# Stepwise mutation of a minibinder against a Geobacter isomerase

The target is 1-(5-phosphoribosyl)-5-[(5-phosphoribosylamino)methylideneamino] imidazole-4-carboxamide isomerase from Geobacter sp.

Target sequence: MIIIPAIDLKNGCCVRLEQGLMEKDTVFNDDPGAQAVEWQRQGGEILHIVDLDGAFAGEPKNRSAIEAIVKSVTIPTQLGGGIRDIATIEAYLSLGIGRVIIGTAAQRNPAFVKEACAKFPGKIVVGIDAKNGMVAVQGWAEVTGITATELARQFEGDGVSAIIYTDISRDGMMQGPNIQATKALAEAIKIPVIASGGLSSLQDIENLIAIESSGVTGVITGKAIYSGAINLAEAIALTKKQR

Starting binder: DEEARREFEELFRLLRDGDDPEVFEDFLDALMAVFMNQGGDYATLAQVARETMRIYRERRRERRRQ

Folding the sequences together gives this model.
Amino acid sequence: MIIIPAIDLKNGCCVRLEQGLMEKDTVFNDDPGAQAVEWQRQGGEILHIVDLDGAFAGEPKNRSAIEAIVKSVTIPTQLGGGIRDIATIEAYLSLGIGRVIIGTAAQRNPAFVKEACAKFPGKIVVGIDAKNGMVAVQGWAEVTGITATELARQFEGDGVSAIIYTDISRDGMMQGPNIQATKALAEAIKIPVIASGGLSSLQDIENLIAIESSGVTGVITGKAIYSGAINLAEAIALTKKQR
Amino acid sequence: DEEARREFEELFRLLRDGDDPEVFEDFLDALMAVFMNQGGDYATLAQVARETMRIYRERRRERRRQ
């Protein structure tokens, strides 16, 4: 089980989006390169990056911060948000990002995913958001008629390196990953599955370790390590105590 | 909370039903990206929606000047 620490970038800074705050995000580090070094120092093996300004704009916006991160660490990086065309993929890869995550575009345009995999072998990840195993692409306010499994199976054979799976329960938002839905997806496909969303405790990590043999190979964590609810080094140590 | 959920759902509908499908696409991508790292509590989702609505209003204002 690989713990994947995250960095969310806004206006060149590492941010934490605060529950209930109306005025602004909380900047927790104005030096993204130093933040990346700290995650690596604690044992991070892959960094997950979100260019929040880029996601809102549909094009890269935090180039200097991304370059600072990549330059400062020796571990691979991955980036998601706002990736809908080949030019955007090329732009992020040219900054030294090791692989990119295609989100909502994957459902709307499966041919784009296939083209991206052909052009950038080994560098394409797909993100799927779901509610109780049903794809939820319209801001999670509406469940579609397609399962996460059906969507993920469309990408088998295309060369997708991983599926990042986020399943929110009806009332389980912010209460840890949906262990049963994540397991069910991993068992139904051959593509490695990375769990995402709502990691809140070491118990959640133990629950994910218990389903690693089903094909759940990693978990992304951001807010929990930003706030200190989980210590990253302790979480990584927990994954390494297995024989 | 319930107030944040109502705000998010209202802004979501306004953006979905608006006249700028590119802004709505960017909104959906931002929601996904935020949910992966930060979780999907309604206060956080409402913040994403408010920022997107600000961008939508700026774009609409610019179109009206043309």

All structures and changes in binding described here are predicted, not measured.

## The middle helix

Step 1 mutates methionine 32 to phenylalanine in the starting binder, our initial template. Met32, on helix 2, lies against target Gly103, Gly127, Ile128 and Asp129. The mutation is predicted to preserve binding. The ring touches the same residues, suggesting that either hydrophobic side chain can cover this patch. The template keeps Met32.

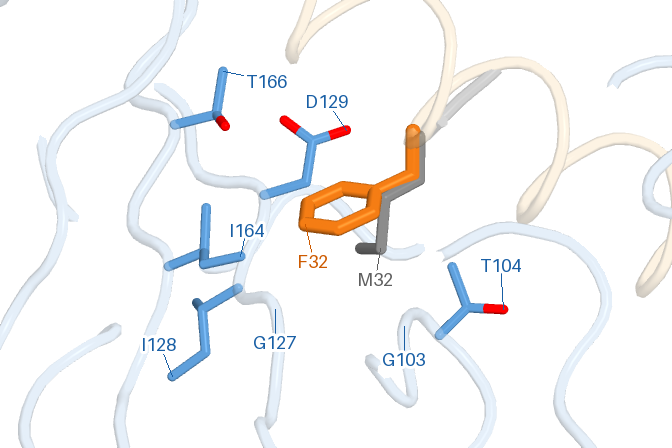
Methionine 32 (gray) to phenylalanine (orange), with target residues including Gly103, Gly127, Ile128 and Asp129 in blue. Dashes in these pictures mark polar contacts in a single prediction; the description keeps to bonds found in a majority of the models.

Step 2 changes aspartate 29 to alanine. Asp29 rests on target Gly82 and hydrogen-bonds to target Thr104. Against the template, the variant loses on predicted affinity. No reliable bound structure emerges, but a methyl group cannot make that hydrogen bond, which may explain the loss.

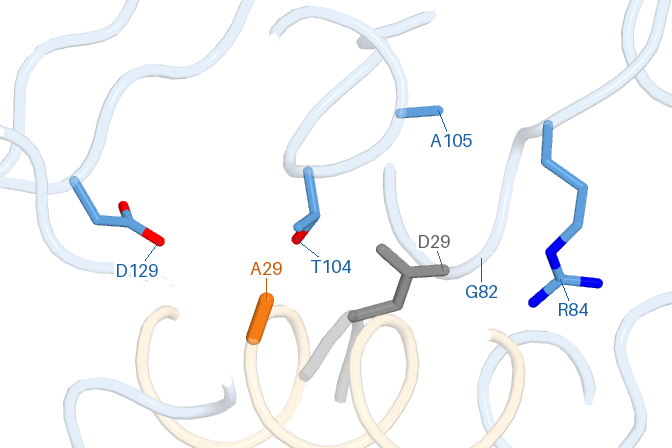
Aspartate 29 to alanine, with target Gly82, Arg84 and Thr104.

Step 3 takes the same aspartate 29 to valine, putting a branched hydrocarbon in place of target Thr104's partner. The computed effect on binding is a reduction, again without a dependable pose. Since valine does not rescue the site, polarity probably matters more here than bulk.

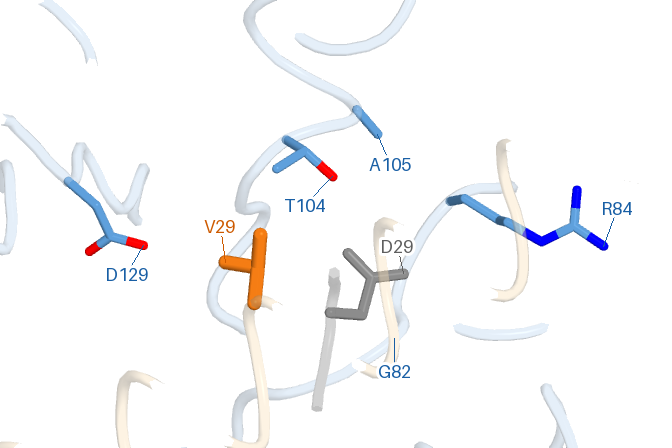
Aspartate 29 to valine, with target Gly82, Thr104 and Ala105.

Step 4 mutates asparagine 37 to lysine. Asn37 touches target Ala6 and Asp8 and hydrogen-bonds to target Asp8 and His48, while its backbone pairs with that of target Gly222 and Lys223. With lysine, the binder is expected to grip worse. Its placement is uncertain, but the long side chain may not fit, however attractive the nearby aspartate looks.

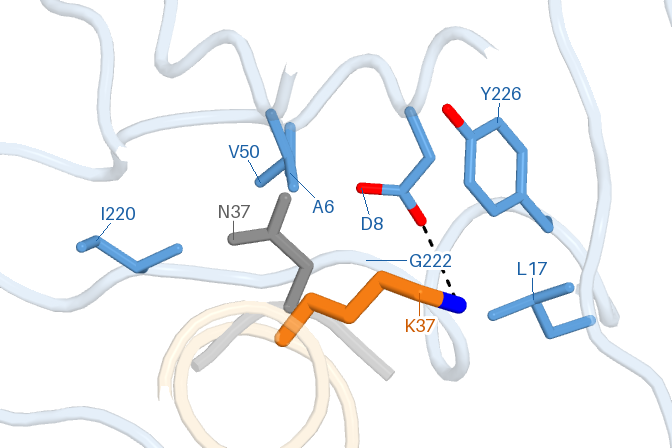
Asparagine 37 to lysine, with target Ala6, Asp8 and Gly222.

## Helix 1 and the turn into helix 3

Step 5 changes phenylalanine 8 to histidine on binder helix 1, where Phe8 has no consistent contact with the target. When this is introduced into the template, predicted binding is weakened. The complex cannot be modelled with confidence, and interface contacts do not explain the result. Phe8 might instead support the binder's own fold.

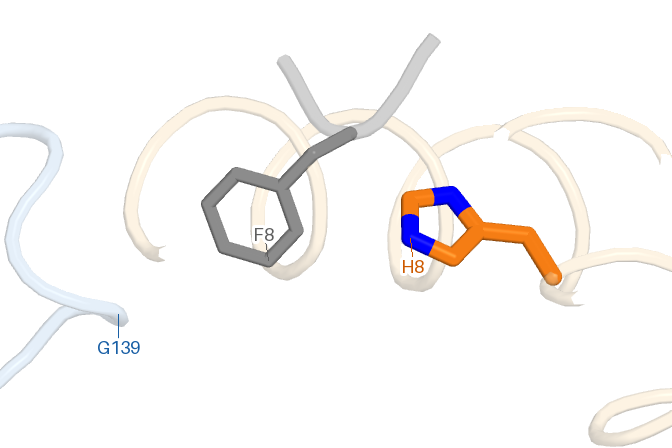
Phenylalanine 8 to histidine, overlaid on the template's pose, with target Gly139.

Step 6 mutates glutamine 38 to tryptophan near the end of helix 2. Gln38 touches target Asp8 and Leu17, hydrogen-bonding to the former and to the latter's backbone. Engineered into the template, the mutation preserves modelled binding. The indole lies against target Arg16, Leu17, Glu18, Gly222, Lys223 and Tyr226, so broader packing may offset the lost hydrogen bonds. Gln38 stays.

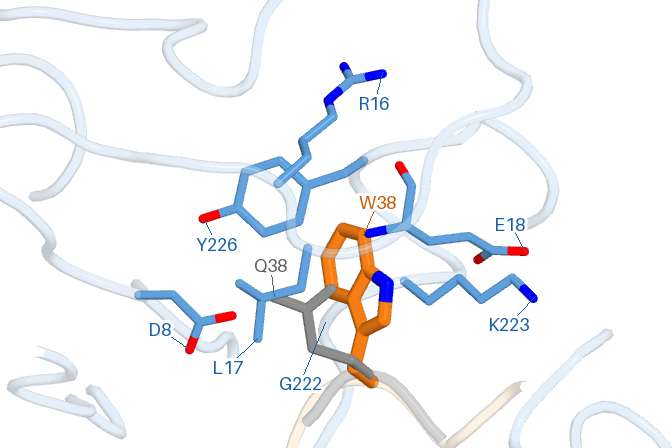
Glutamine 38 to tryptophan, with target Asp8, Arg16, Leu17 and Tyr226.

Step 7 changes aspartate 41 to isoleucine in the loop after helix 2. Asp41 touches target Gln19 and forms a salt bridge with target Lys223. The variant loses to the template on computed affinity and gives no trustworthy pose. Losing the charge pair is a plausible cause, though a branched hydrophobe may also suit the loop poorly.

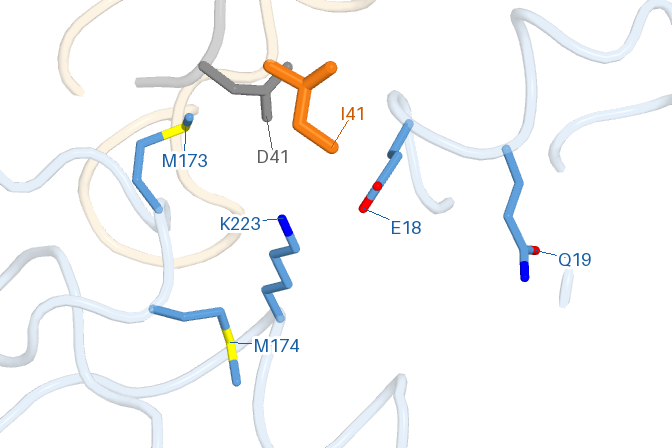
Aspartate 41 to isoleucine, with target Gln19 and Lys223.

## Around target Phe56 and Leu17

Step 8 mutates aspartate 26 to asparagine, early in helix 2. Asp26 sits against target Phe56 and forms a salt bridge with target Arg84. With asparagine, the binder is predicted to grip far better, and this becomes the template.

Asn26 still touches Phe56, now hydrogen-bonds to its backbone, and holds Arg84 through another hydrogen bond. An amide can both donate and accept, whereas a carboxylate only accepts, which probably lets it serve both partners. The gain comes even though binder Met36 and Asn37 lose hydrogen bonds to target Ser196 and His48, respectively.

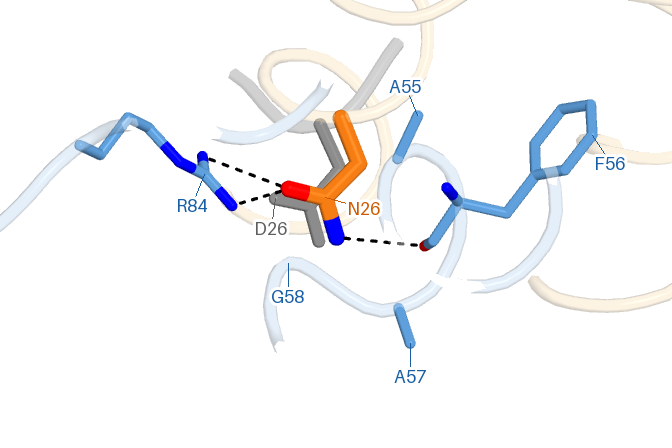
Aspartate 26 to asparagine, with target Phe56 and Arg84.

Step 9 shortens glutamine 47 to asparagine on helix 3, where Gln47 leans on target Leu17. Predicted binding is left essentially unchanged. Asn47 hydrogen-bonds to the Leu17 backbone and touches target Gly20, apparently an even trade. The template keeps Gln47.

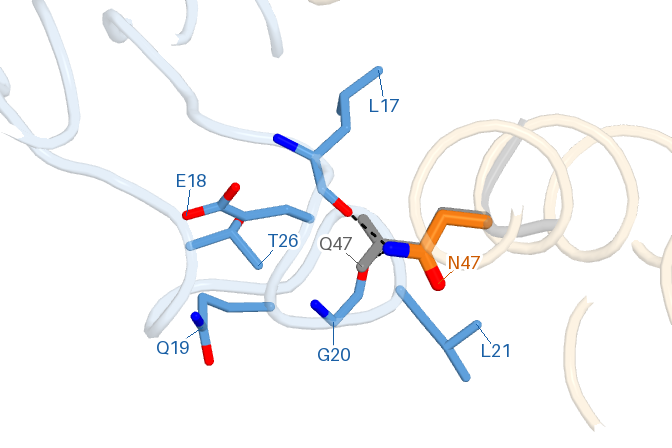
Glutamine 47 to asparagine, with target Leu17 and Gly20.

## Helix 2 along target residues 80 to 108

Step 10 mutates alanine 33 to histidine. Ala33 contacts only target Val50. The mutation is predicted to tighten binding and is carried forward. His33 keeps Val50, reaches target Gly80, Gly81 and Ile101, and hydrogen-bonds to the Gly81 backbone. Binder Asp29 also gains a bond to the target Thr104 backbone, and binder Asn37 regains its bond to target His48. The larger side chain probably fills space that alanine leaves empty.

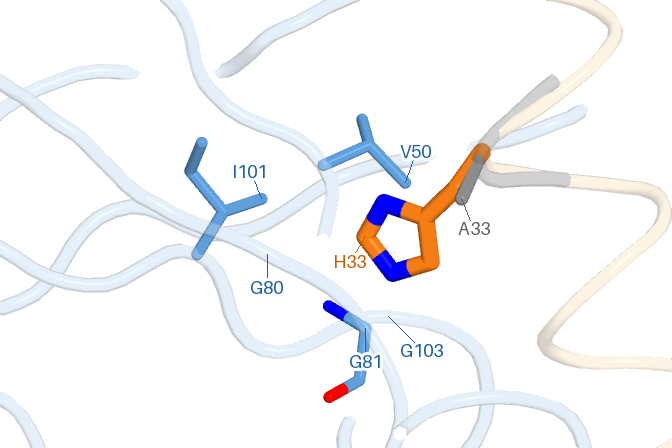
Alanine 33 to histidine, with target Val50, Gly80, Gly81 and Ile101.

Step 11 changes asparagine 26 to lysine, replacing the amide that links target Phe56 and Arg84. Against the template, the variant loses heavily on predicted affinity. Lys26 retains the packing and backbone hydrogen bond with Phe56 but drops the bond to Arg84. Engaging Phe56 alone seems insufficient, and a positive charge beside arginine is likely repelled.

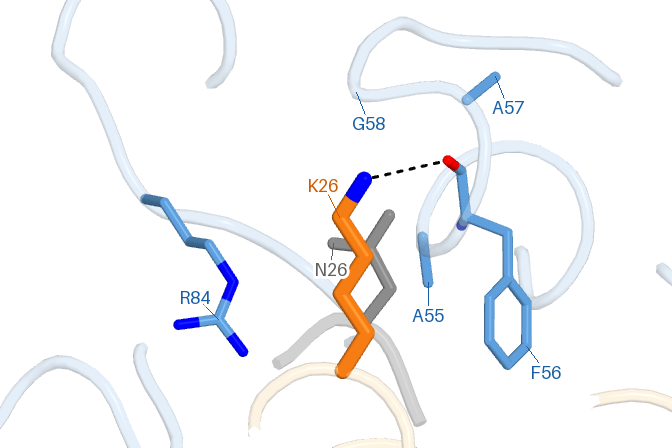
Asparagine 26 to lysine, with target Phe56 and Arg84.

Step 12 mutates aspartate 29 to methionine. In this template, Asp29 hydrogen-bonds to the backbones of target Gly82 and Thr104 and to the Thr104 side chain. The computed effect on binding is a large reduction, with no reliable pose to inspect. As with alanine and valine, the likely problem is that a nonpolar side chain leaves those polar groups unsatisfied.

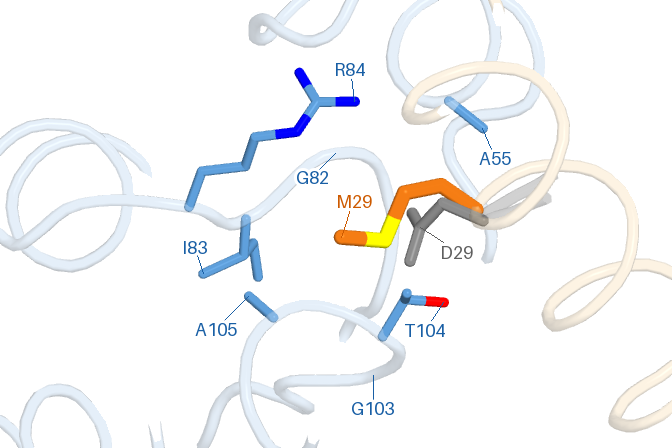
Aspartate 29 to methionine, with target Gly82, Gly103 and Thr104.

Step 13 changes histidine 33 to glutamine, replacing the ring that contacts target Val50, Gly80, Gly81 and Ile101. With glutamine, the binder is expected to grip about the same. Gln33 keeps Val50 and both glycines but lacks the Ile101 contact and the Gly81 hydrogen bond. That suggests filling the space matters more than making that particular bond. His33 stays.

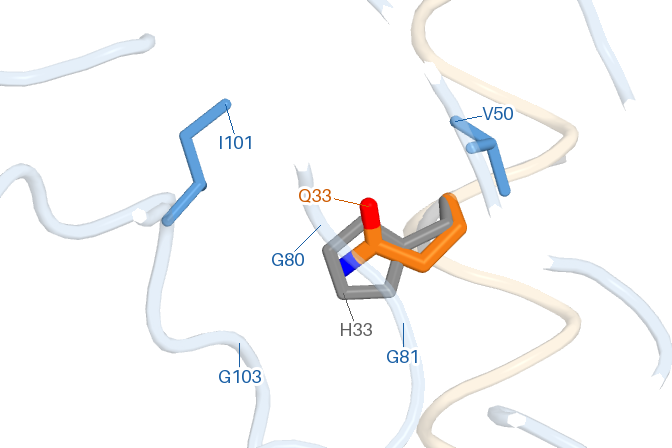
Histidine 33 to glutamine, with target Val50, Gly80, Gly81 and Ile101.

Step 14 mutates glutamate 25 to lysine. Glu25 lies against target Arg108 and forms a salt bridge with it. When lysine is introduced, predicted binding is greatly weakened. The bound arrangement is uncertain, but reversing the charge presumably turns an attraction into a repulsion.

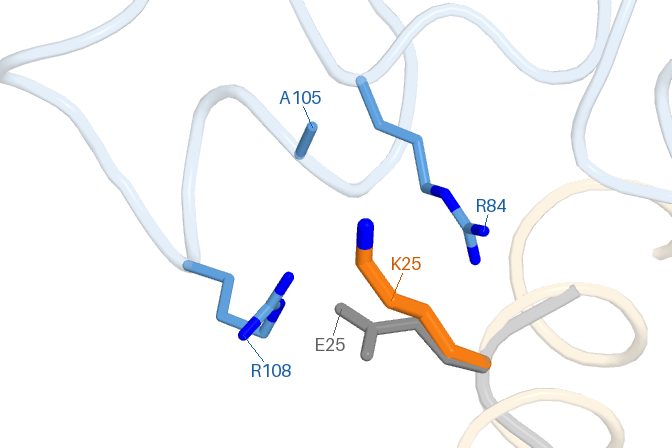
Glutamate 25 to lysine, overlaid on the template's pose, with target Arg84 and Arg108.

## The pocket at target Ala6 and Asp8

Step 15 changes asparagine 37 to threonine. Here Asn37 touches target Ala6 and Asp8, hydrogen-bonds to target Asp8 and His48, and pairs backbone to backbone with target Lys223. The computed effect on binding is an improvement, and Thr37 joins the template.

Threonine keeps the Ala6 and Asp8 interactions and gives up His48, while its backbone now bonds to target Gly222 as well as Lys223. A compact polar side chain may seat this end of the helix more comfortably, which would also fit the lysine result in step 4.

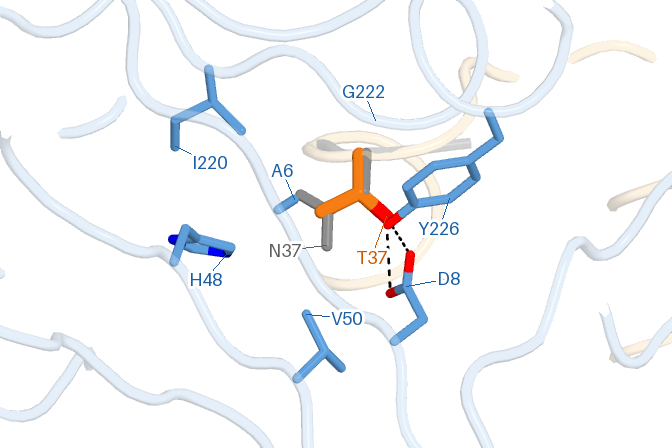
Asparagine 37 to threonine, with target Ala6, Asp8, His48 and Gly222.

## The interface as a whole

The best design of the series carries Asn26, His33 and Thr37. It is predicted to bind far better than the start, and its interface is modelled with confidence.

Its sequence: DEEARREFEELFRLLRDGDDPEVFENFLDALMHVFMTQGGDYATLAQVARETMRIYRERRRERRRQ

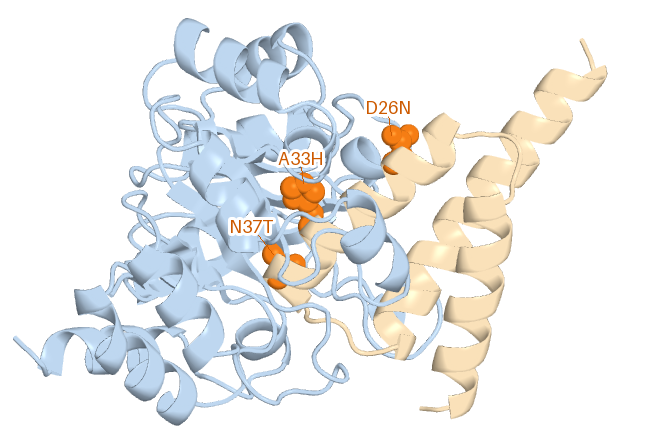
The whole complex, with the target pale blue, the binder pale orange and side chains that differ from the start as orange spheres.

The predictions favor an interface carried mainly by binder helix 2, with helix 3 lying against target Leu17 and Phe56. They favor acids at three binder positions: Glu25 facing target Arg108, Asp29 bonding to target Gly82 and Thr104, and the loop residue Asp41 facing target Lys223. Binder position 26 does better with a neutral amide that engages both the target's Phe56 backbone and Arg84, so a salt bridge is not automatically the best option.

Elsewhere on the binder, position 33 prefers a side chain large enough to reach target Gly80 and Gly81, such as histidine or glutamine. Position 37 prefers a small polar one that bonds to target Asp8. Phenylalanine at 32, tryptophan at 38 and asparagine at 47 are tolerated without a predicted gain. The substitutions to avoid are nonpolar residues at binder position 29, isoleucine at 41, histidine at 8, and lysine at 25, 26 or 37.